How does a nanobody grip a surface where charged and greasy side chains lie side by side? This mostly helical site on FlhD, a flagellar transcriptional regulator from Ralstonia pickettii, mixes arginines and acidic residues with leucines. Every effect on binding described here is predicted by computation, as is every structure, and none is measured.

Target sequence: MEATSLLSEIRSLNIAYLRLARRLLATDQALATTALGISQSMGEALLTLDEEACVRMAQTNLFLCRIHFDDRVLAALLAGPRLELLESPASAGKAAPAIA

Starting nanobody: DVQLVESGGGLVQAGGSLRLSCAASGFTFSTAYMYWGRQAPGKGREWVSGINPNTGSIAYASSVKGRFTISRDNAKNTLYLQMNNLKPEDTALYYCAKIGDDDYLTNYWGQGTQVTVSS

Backbone model:
């Protein structure tokens, strides 16, 4: 029950993420791909998924969404307006888009 | 009930043109994201082109850009696809689709109209 409950919560979050992602793509595809940090071709693919495919994606062991900021960017934001930047540690390699 | 009915398919020689129509009913057409997709034999569905209902922006898959033109007529609740310079690889069942705007997980598709391009 407890492990099943955690997996159920992860699946629920993934479903909500896919719903929002597809809503954003259907509203403004260029803005959505930027905000989601995905390629145009990935956005096109997400639009064609049927409900069964969305459910299958949501049932992975991984969160579909992720925090886009690396710790260097997050540290800079928390530190306020500093001129010197933090050292350049390894990052996730993704841009940190604004999320509405 | 959402209803999408495609028409305008047929057999055409390579280099030819066809115009597809999708008559829509059962929802507010002017605010719905709609797109054309296609499914070639033995392949999965491929998104072809869509019109953003809010901005009017149009997008095309790279394989059809420059040859196909999507348009919509809100007064007639109809989505169109003008296909020029058709190639044998464009042979597919073409369908119009709507993203469900109540849950955004559901797609609604019509039965499709067959386009066959002979060489």
């Amino acid at each position: 029950m407890e492990a099943t409950s955690l997996l159920s919560e992860i699946r629920s979050l993934n479903i909500a993420y896919l719903r929002l992602a597809r809503r954003l793509l259907a509203t403004d595809q260029a803005l959505a791909t930027t905000a989601l940090g995905i390629s145009q071709s990935m956005g096109e693919a997400l639009l064609t998924l049927d409900e069964e495919a969305c459910v299958r994606m949501a049932q992975t062991n991984l969160f579909l969404c992720r925090i886009h900021f690396d710790d260097r960017v997050l540290a800079a934001l928390l530190a306020g307006p500093r001129l010197e930047l933090l050292e350049s540690p390894a990052s996730a390699g993704k841009a940190a888009p604004a999320i509405a | 009930d959402v209803q999408l009915v495609e028409s305008g398919g047929g057999l055409v020689q390579a280099g030819g043109s066809l115009r597809l129509s999708c008559a829509a009913s059962g929802f507010t057409f002017s605010t719905a994201y709609m797109y054309w997709g296609r499914q070639a034999p033995g392949k999965g569905r491929e998104w072809v082109s869509g019109i953003n209902p809010n901005t009017g922006s149009i997008a095309y898959a790279s394989s059809v850009k420059g040859r196909f033109t999507i348009s919509r007529d809100n007064a007639k609740n109809t989505l169109y696809l003008q296909m020029n310079n058709l190639k044998p690889e464009d042979t597919a069942l073409y369908y119009c689709a709507k993203i469900g705007d109540d849950d955004y997980l559901t797609n609604y598709w019509g039965q499709g109209t067959q386009v066959t391009v002979s060489s």

Numbering is sequential along each chain, without an antibody scheme. Each candidate is made from the current lead, initially the starting nanobody, and compared with it.

## Candidate 1: N54H

The binder's N54, in CDR2, only grazes target T27. What happens with a larger histidine there?

Result: Predicted binding is reduced, and the binder cannot be placed reliably. So faint an original contact hardly explains the loss.

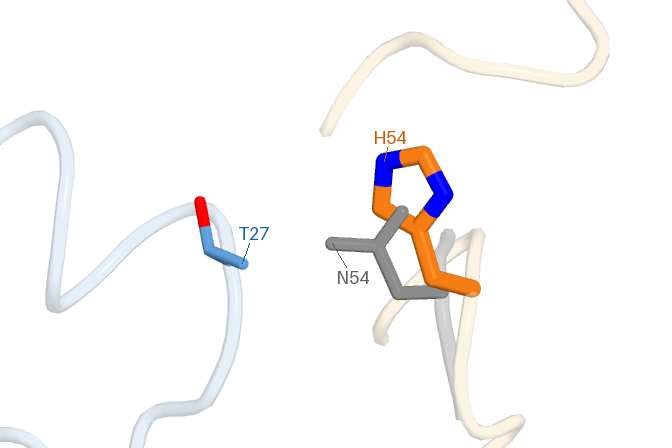
N54H beside target T27, with the old side chain gray, the new one orange and the target blue. These views use one predicted model apiece and draw its polar contacts as dashes; a bond that most other predictions lack is treated as absent in the text.

## Candidate 2: Y104D

In CDR3, Y104 lies against target R19, R22 and R23, and its backbone hydrogen-bonds to R22. How does aspartate compare?

Result: The modelled interface improves greatly, making this the current lead. The binder shifts: its Y33 moves from target A26 and L47 to R23 and T27. D104 forms no salt bridge and sits near the like-charged target E51, so the gain may come from the repositioning.

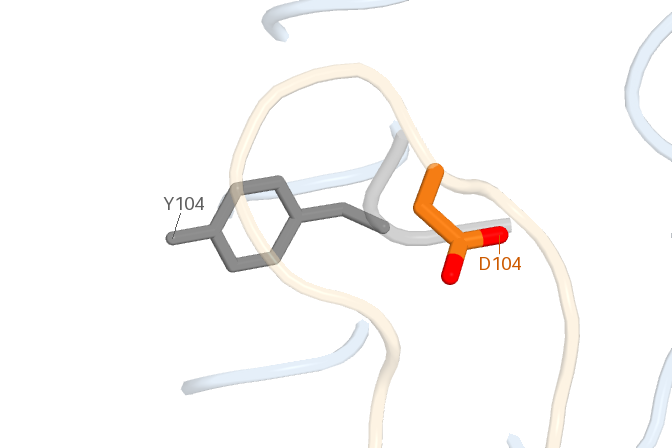
Y104D, with the old binder overlaid on the new pose.

## Candidate 3: I99D

CDR3's I99 rests on target A26. What does an aspartate do here?

Result: The predicted effect is strongly negative, with no dependable pose. A nonpolar contact is probably lost, and alanine offers a charge no partner.

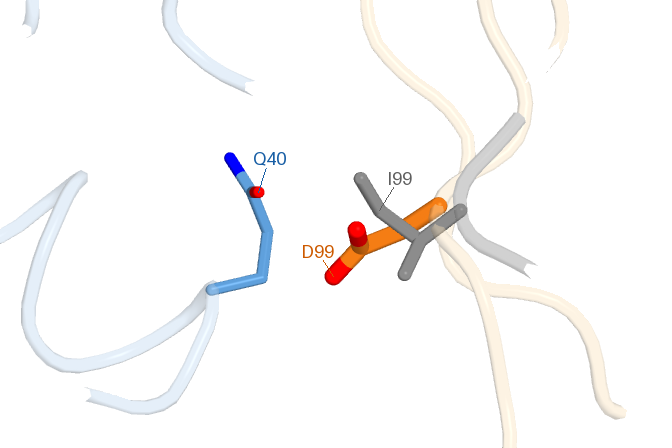
I99D and target Q40, with the old binder overlaid on the new pose.

## Candidate 4: G100D/D104Y/T106R/N107T

Within CDR3, G100 has no lasting contact, D104 is near target E51, and T106 hydrogen-bonds to that glutamate. N107 hydrogen-bonds to target R22 and the backbone of L47 and L49. What if all four change?

Result: Predicted binding is essentially unchanged, and the current lead stays. The pose shifts, Y104 regains the target arginines, R106 touches target E51, and T107 keeps only the bond to target R22. D100 stays unengaged. Gains and losses may cancel.

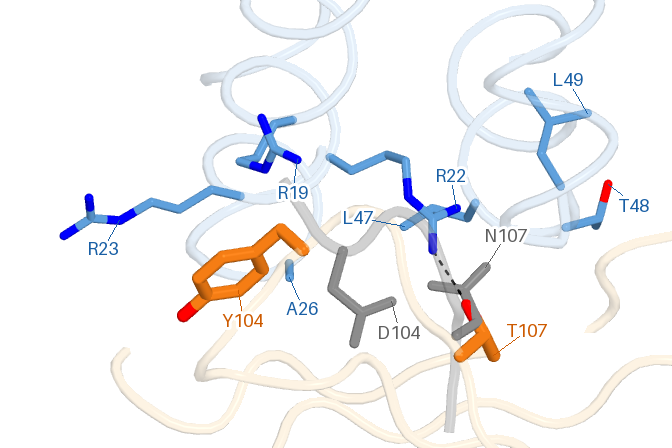
N107T and D104Y, with target R19, R22, R23, L47 and L49.

## Candidate 5: D102T

CDR3's D102 hydrogen-bonds to target R19 through its backbone. Does switching the side chain to threonine matter?

Result: The modelled interface deteriorates, although that bond survives. Perhaps the aspartate provides longer-range attraction to the target's arginines.

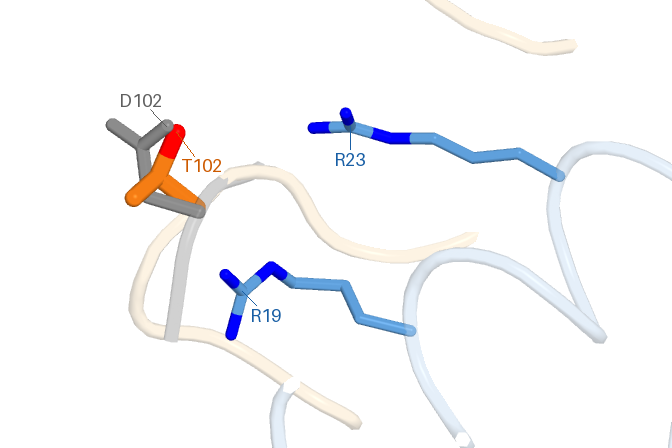
D102T with target R19 and R23.

## Candidate 6: I99M

Methionine is nonpolar like isoleucine, but longer and unbranched. How does it fare where I99 meets target A26?

Result: Predicted binding falls sharply, and the placement becomes uncertain. This position seems to depend on shape as well as greasiness.

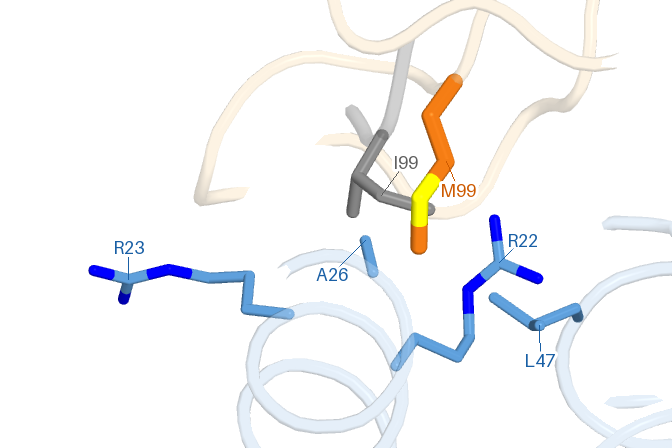
I99M with target R22, R23, A26 and L47.

## Candidate 7: L105K

L105 in CDR3 contacts target I15 and C54, while its backbone bonds to target R22. What follows from a lysine?

Result: The modelled interface deteriorates severely, leaving no credible pose. Burying a charge against that nonpolar patch is probably costly.

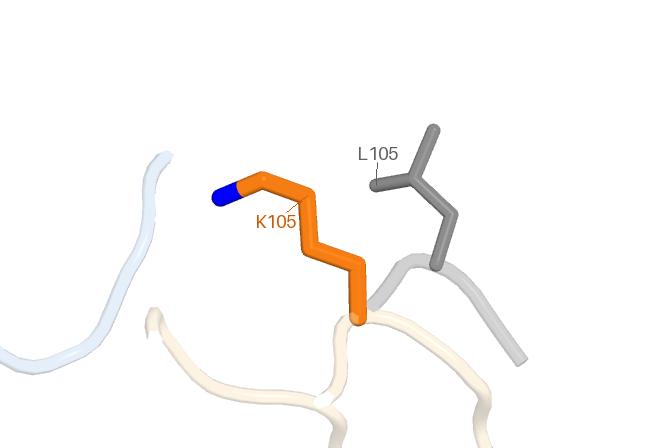
L105K, with the old binder overlaid on the new pose.

## Candidate 8: Y35W/I99K/D103M/L105Y

CDR1's Y35 touches target A26 and L47, and I99 also meets A26. D103 skims target I15 and R19, while L105 contacts target I15 and C54. What do larger side chains bring?

Result: The predicted effect is heavily negative, with no trustworthy placement. Replacing I99 and L105 is a plausible cause, but the changes cannot be separated.

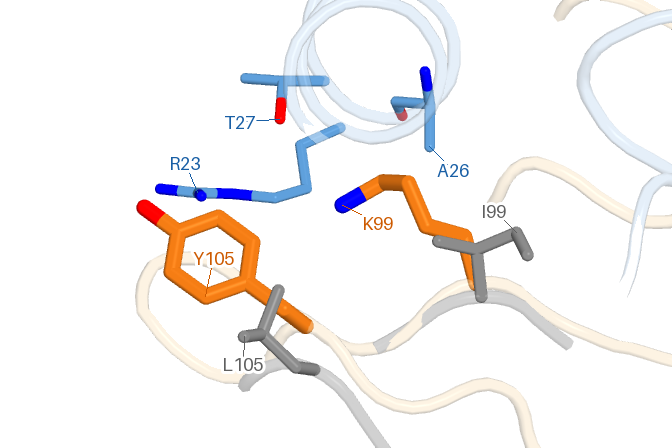
L105Y and I99K with target R23, A26 and T27, the old binder overlaid on the new pose.

## Candidate 9: P53L/N54G/T106R/N107D

In CDR2, P53 brushes target T27 and N54 has no regular partner. T106 bonds to target E51, and N107 to target R22, L47 and L49. What comes of altering both loops?

Result: Predicted binding is greatly reduced. No reliable pose emerges, and this candidate alone cannot show which change is responsible.

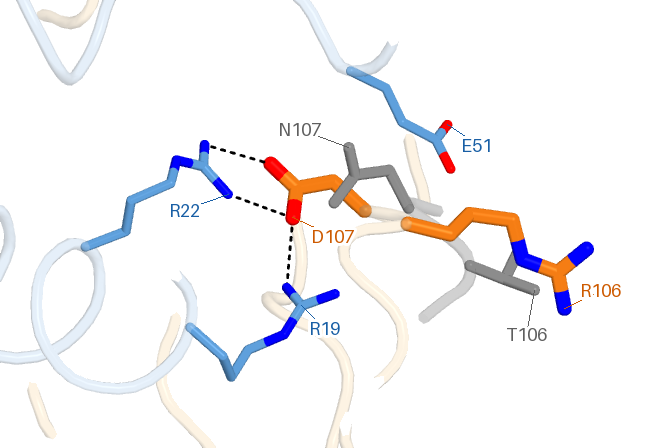
N107D and T106R with target R19, R22 and E51, the old binder overlaid on the new pose.

## Candidate 10: Y33D

CDR1's Y33 leans on target R23 and T27. How does a carboxylate compare with the ring?

Result: The predicted effect is slightly negative. D33 forms a salt bridge with target R23, but binder N107 loses its bond to the backbone of target L47. The ion pair apparently does not quite repay what is lost.

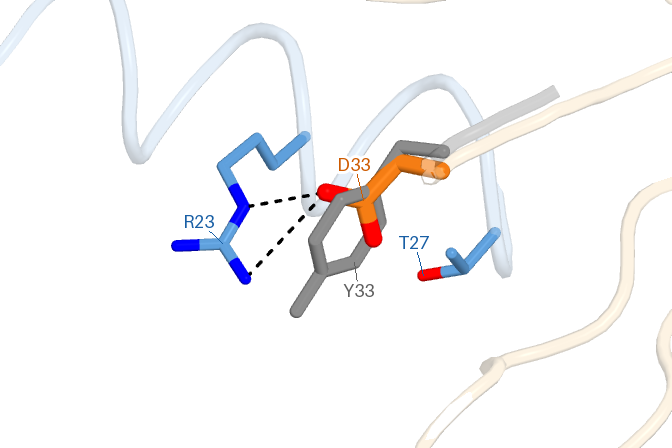
Y33D with target R23 and T27.

## Candidate 11: P53S

P53 makes only glancing contact with target T27. What does a small, flexible serine do?

Result: The modelled interface deteriorates markedly. S53 has no persistent contact, and the binder shifts, returning Y33 to target A26 and L47. An indirect effect on loop shape is possible.

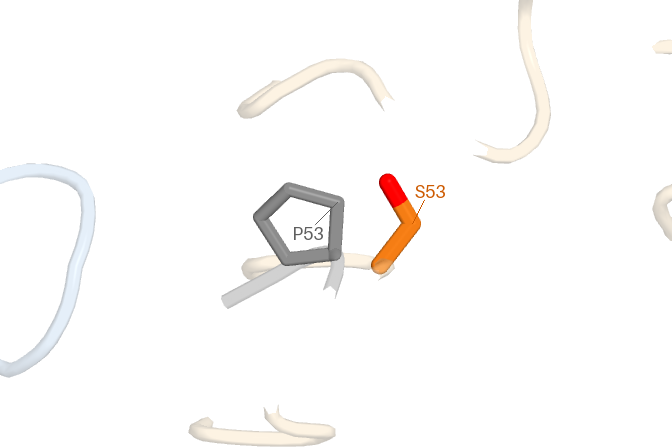
P53S, with the old binder overlaid on the new pose.

## Candidate 12: N107D

N107 bonds to target R22 and the backbone of target L47 and L49. How does the similarly shaped but charged aspartate suit these partners?

Result: Predicted binding drops steeply, and the pose is unresolved. Aspartate cannot donate hydrogen bonds as the amide does, so it probably sits poorly against backbone carbonyls, despite the nearby arginine.

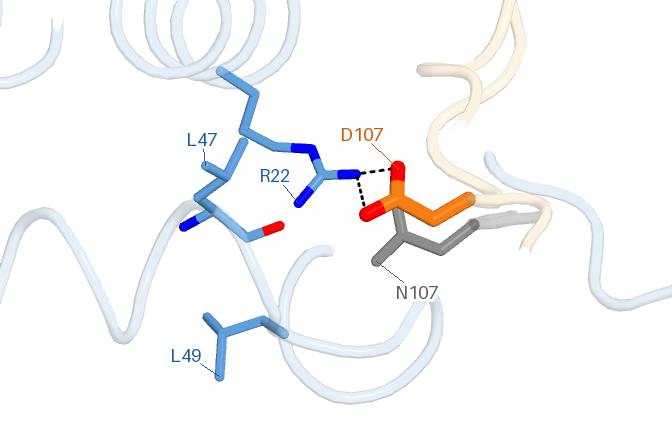
N107D with target R22, L47 and L49, the old binder overlaid on the new pose.

## Candidate 13: N54G/D104Y/T106R/N107T

N54 lacks a steady partner, D104 and T106 lie by target E51, and N107 bonds to target R22, L47 and L49. What happens to candidate 4's combination with N54G in place of G100D?

Result: Predicted binding is slightly improved, and this becomes the current lead. In a shifted pose, Y104 again lies along target R19, R22 and R23, while T107 and the backbone of R106 bond to target R22. Binder Y33 gains a hydrogen bond to target Q29. G54 makes no lasting contact, so any contribution is probably indirect.

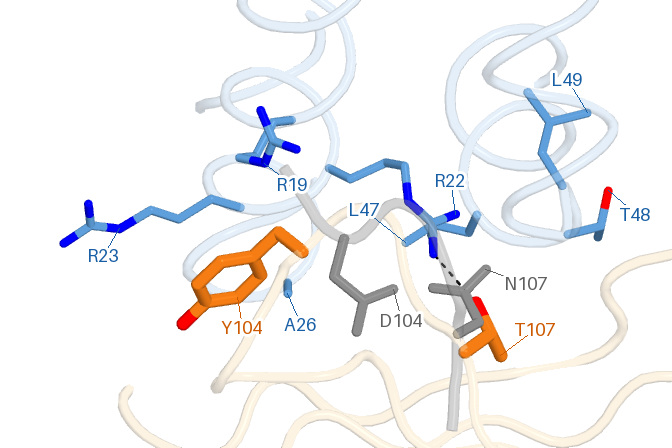
N107T and D104Y, with target R19, R22, R23, L47 and L49.

## Candidate 14: Y35N/I99Y/L105N/T107W

Y35 and I99 both contact target L47, L105 nestles among target I15, L18, R19 and C54, and T107 bonds to target R22. What if amides and aromatic rings take their places?

Result: The predicted effect is strongly negative, and no convincing pose remains. Lost nonpolar contact and crowding could both contribute.

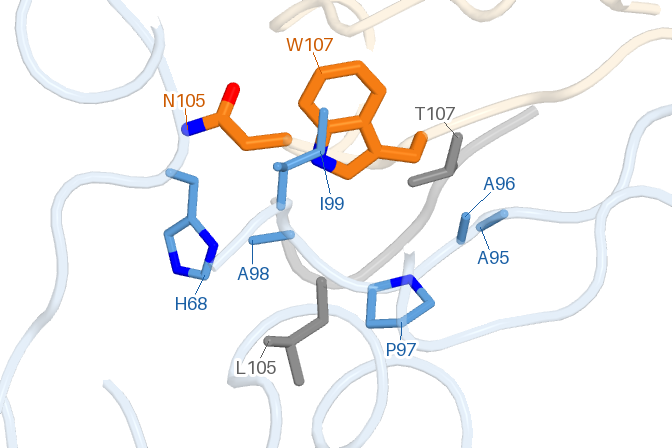
T107W and L105N with target H68 and A95 through I99, the old binder overlaid on the new pose.

## Candidate 15: P53L

P53 now just reaches target A26. What does leucine do as a single change?

Result: The modelled interface improves, and the change joins the current lead. L53 has no stable contact, binder Y33 loses its bond to target Q29, and binder N52 lets go of target L25 and T27. These contacts do not explain the gain.

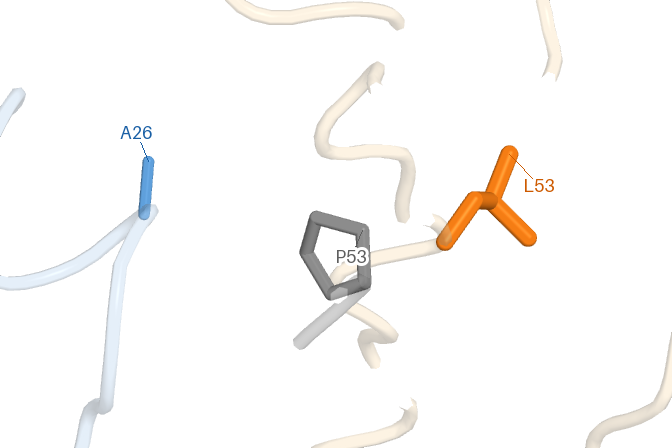
P53L beside target A26.

## Candidate 16: N52T/D103S/L105W/T107I

CDR2's N52 bonds to the backbone of target A26, and D103 forms a salt bridge with target R19. L105 covers the patch around target L18, and T107 bonds to target R22 and L49. How does a more hydrophobic set fare?

Result: Predicted binding is much reduced, with no secure placement. Tryptophan may be too bulky, and isoleucine lacks threonine's hydroxyl, but neither is tested alone.

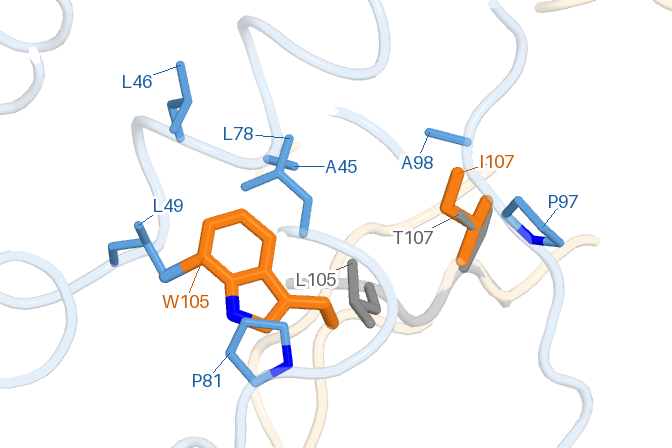
L105W and T107I with target A45, L46, L49, L78 and P81, the old binder overlaid on the new pose.

## Candidate 17: D101E

CDR3's D101 has no consistent target contact. Does lengthening it by one carbon matter?

Result: Predicted binding is about the same, so the current lead stays. E101 also finds no partner. Framework R45 loses its links to target T48 and D50, and Y104 stops resting on target R22, at little apparent cost.

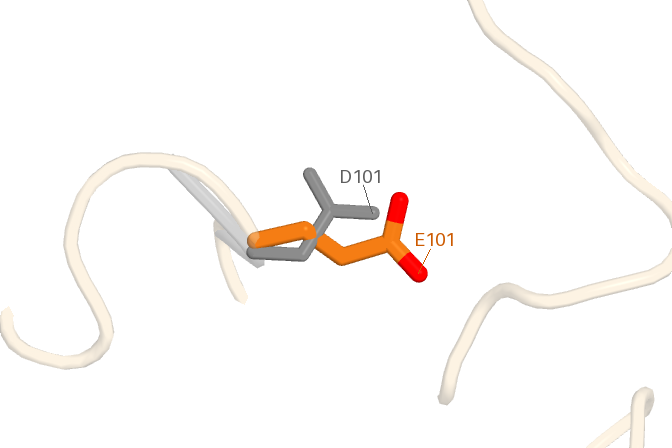
Close-up of D101E.

## What the target wants

The best design is candidate 15, carrying P53L/N54G/T106R/N107T, with predicted binding greatly improved over the start. Its modelled interface is moderately confident.

Final sequence: DVQLVESGGGLVQAGGSLRLSCAASGFTFSTAYMYWGRQAPGKGREWVSGINLGTGSIAYASSVKGRFTISRDNAKNTLYLQMNNLKPEDTALYYCAKIGDDDYLRTYWGQGTQVTVSS

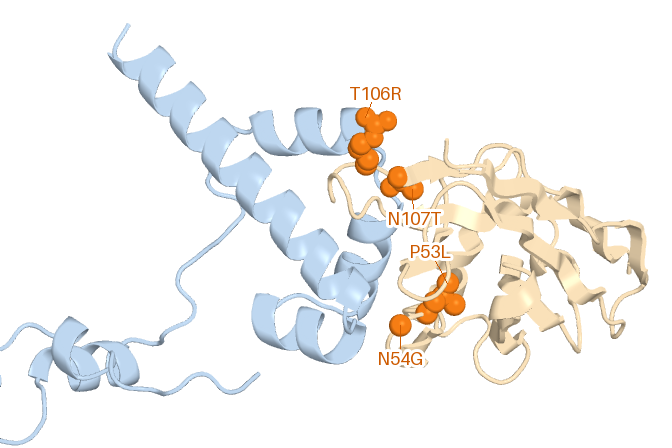
The final complex, with the target pale blue, the binder pale orange and side chains that differ from the start as orange spheres.

The predictions favor a nonpolar core of branched side chains: binder I99 against target L47, and binder L105 against target I15, L18 and C54. The binder's aromatic Y33, Y35 and W47 also gather around target L47.

Around that core they favor matched polar partners. Binder position 107 suits a small, neutral hydrogen-bonding residue, asparagine or threonine, facing target R22 and nearby backbone. In the final model, binder D103 pairs with target R19 and binder R106 with target E51, though neither is tested alone. Position 104 depends on context, with aspartate favored in one pose and tyrosine lying along the target arginines in another. In CDR2, L53 is favored alongside G54, although neither holds the target directly.

The predictions argue against charge at binder positions 99 and 105, methionine at 99, aspartate at 107, serine at 53 and threonine at 102.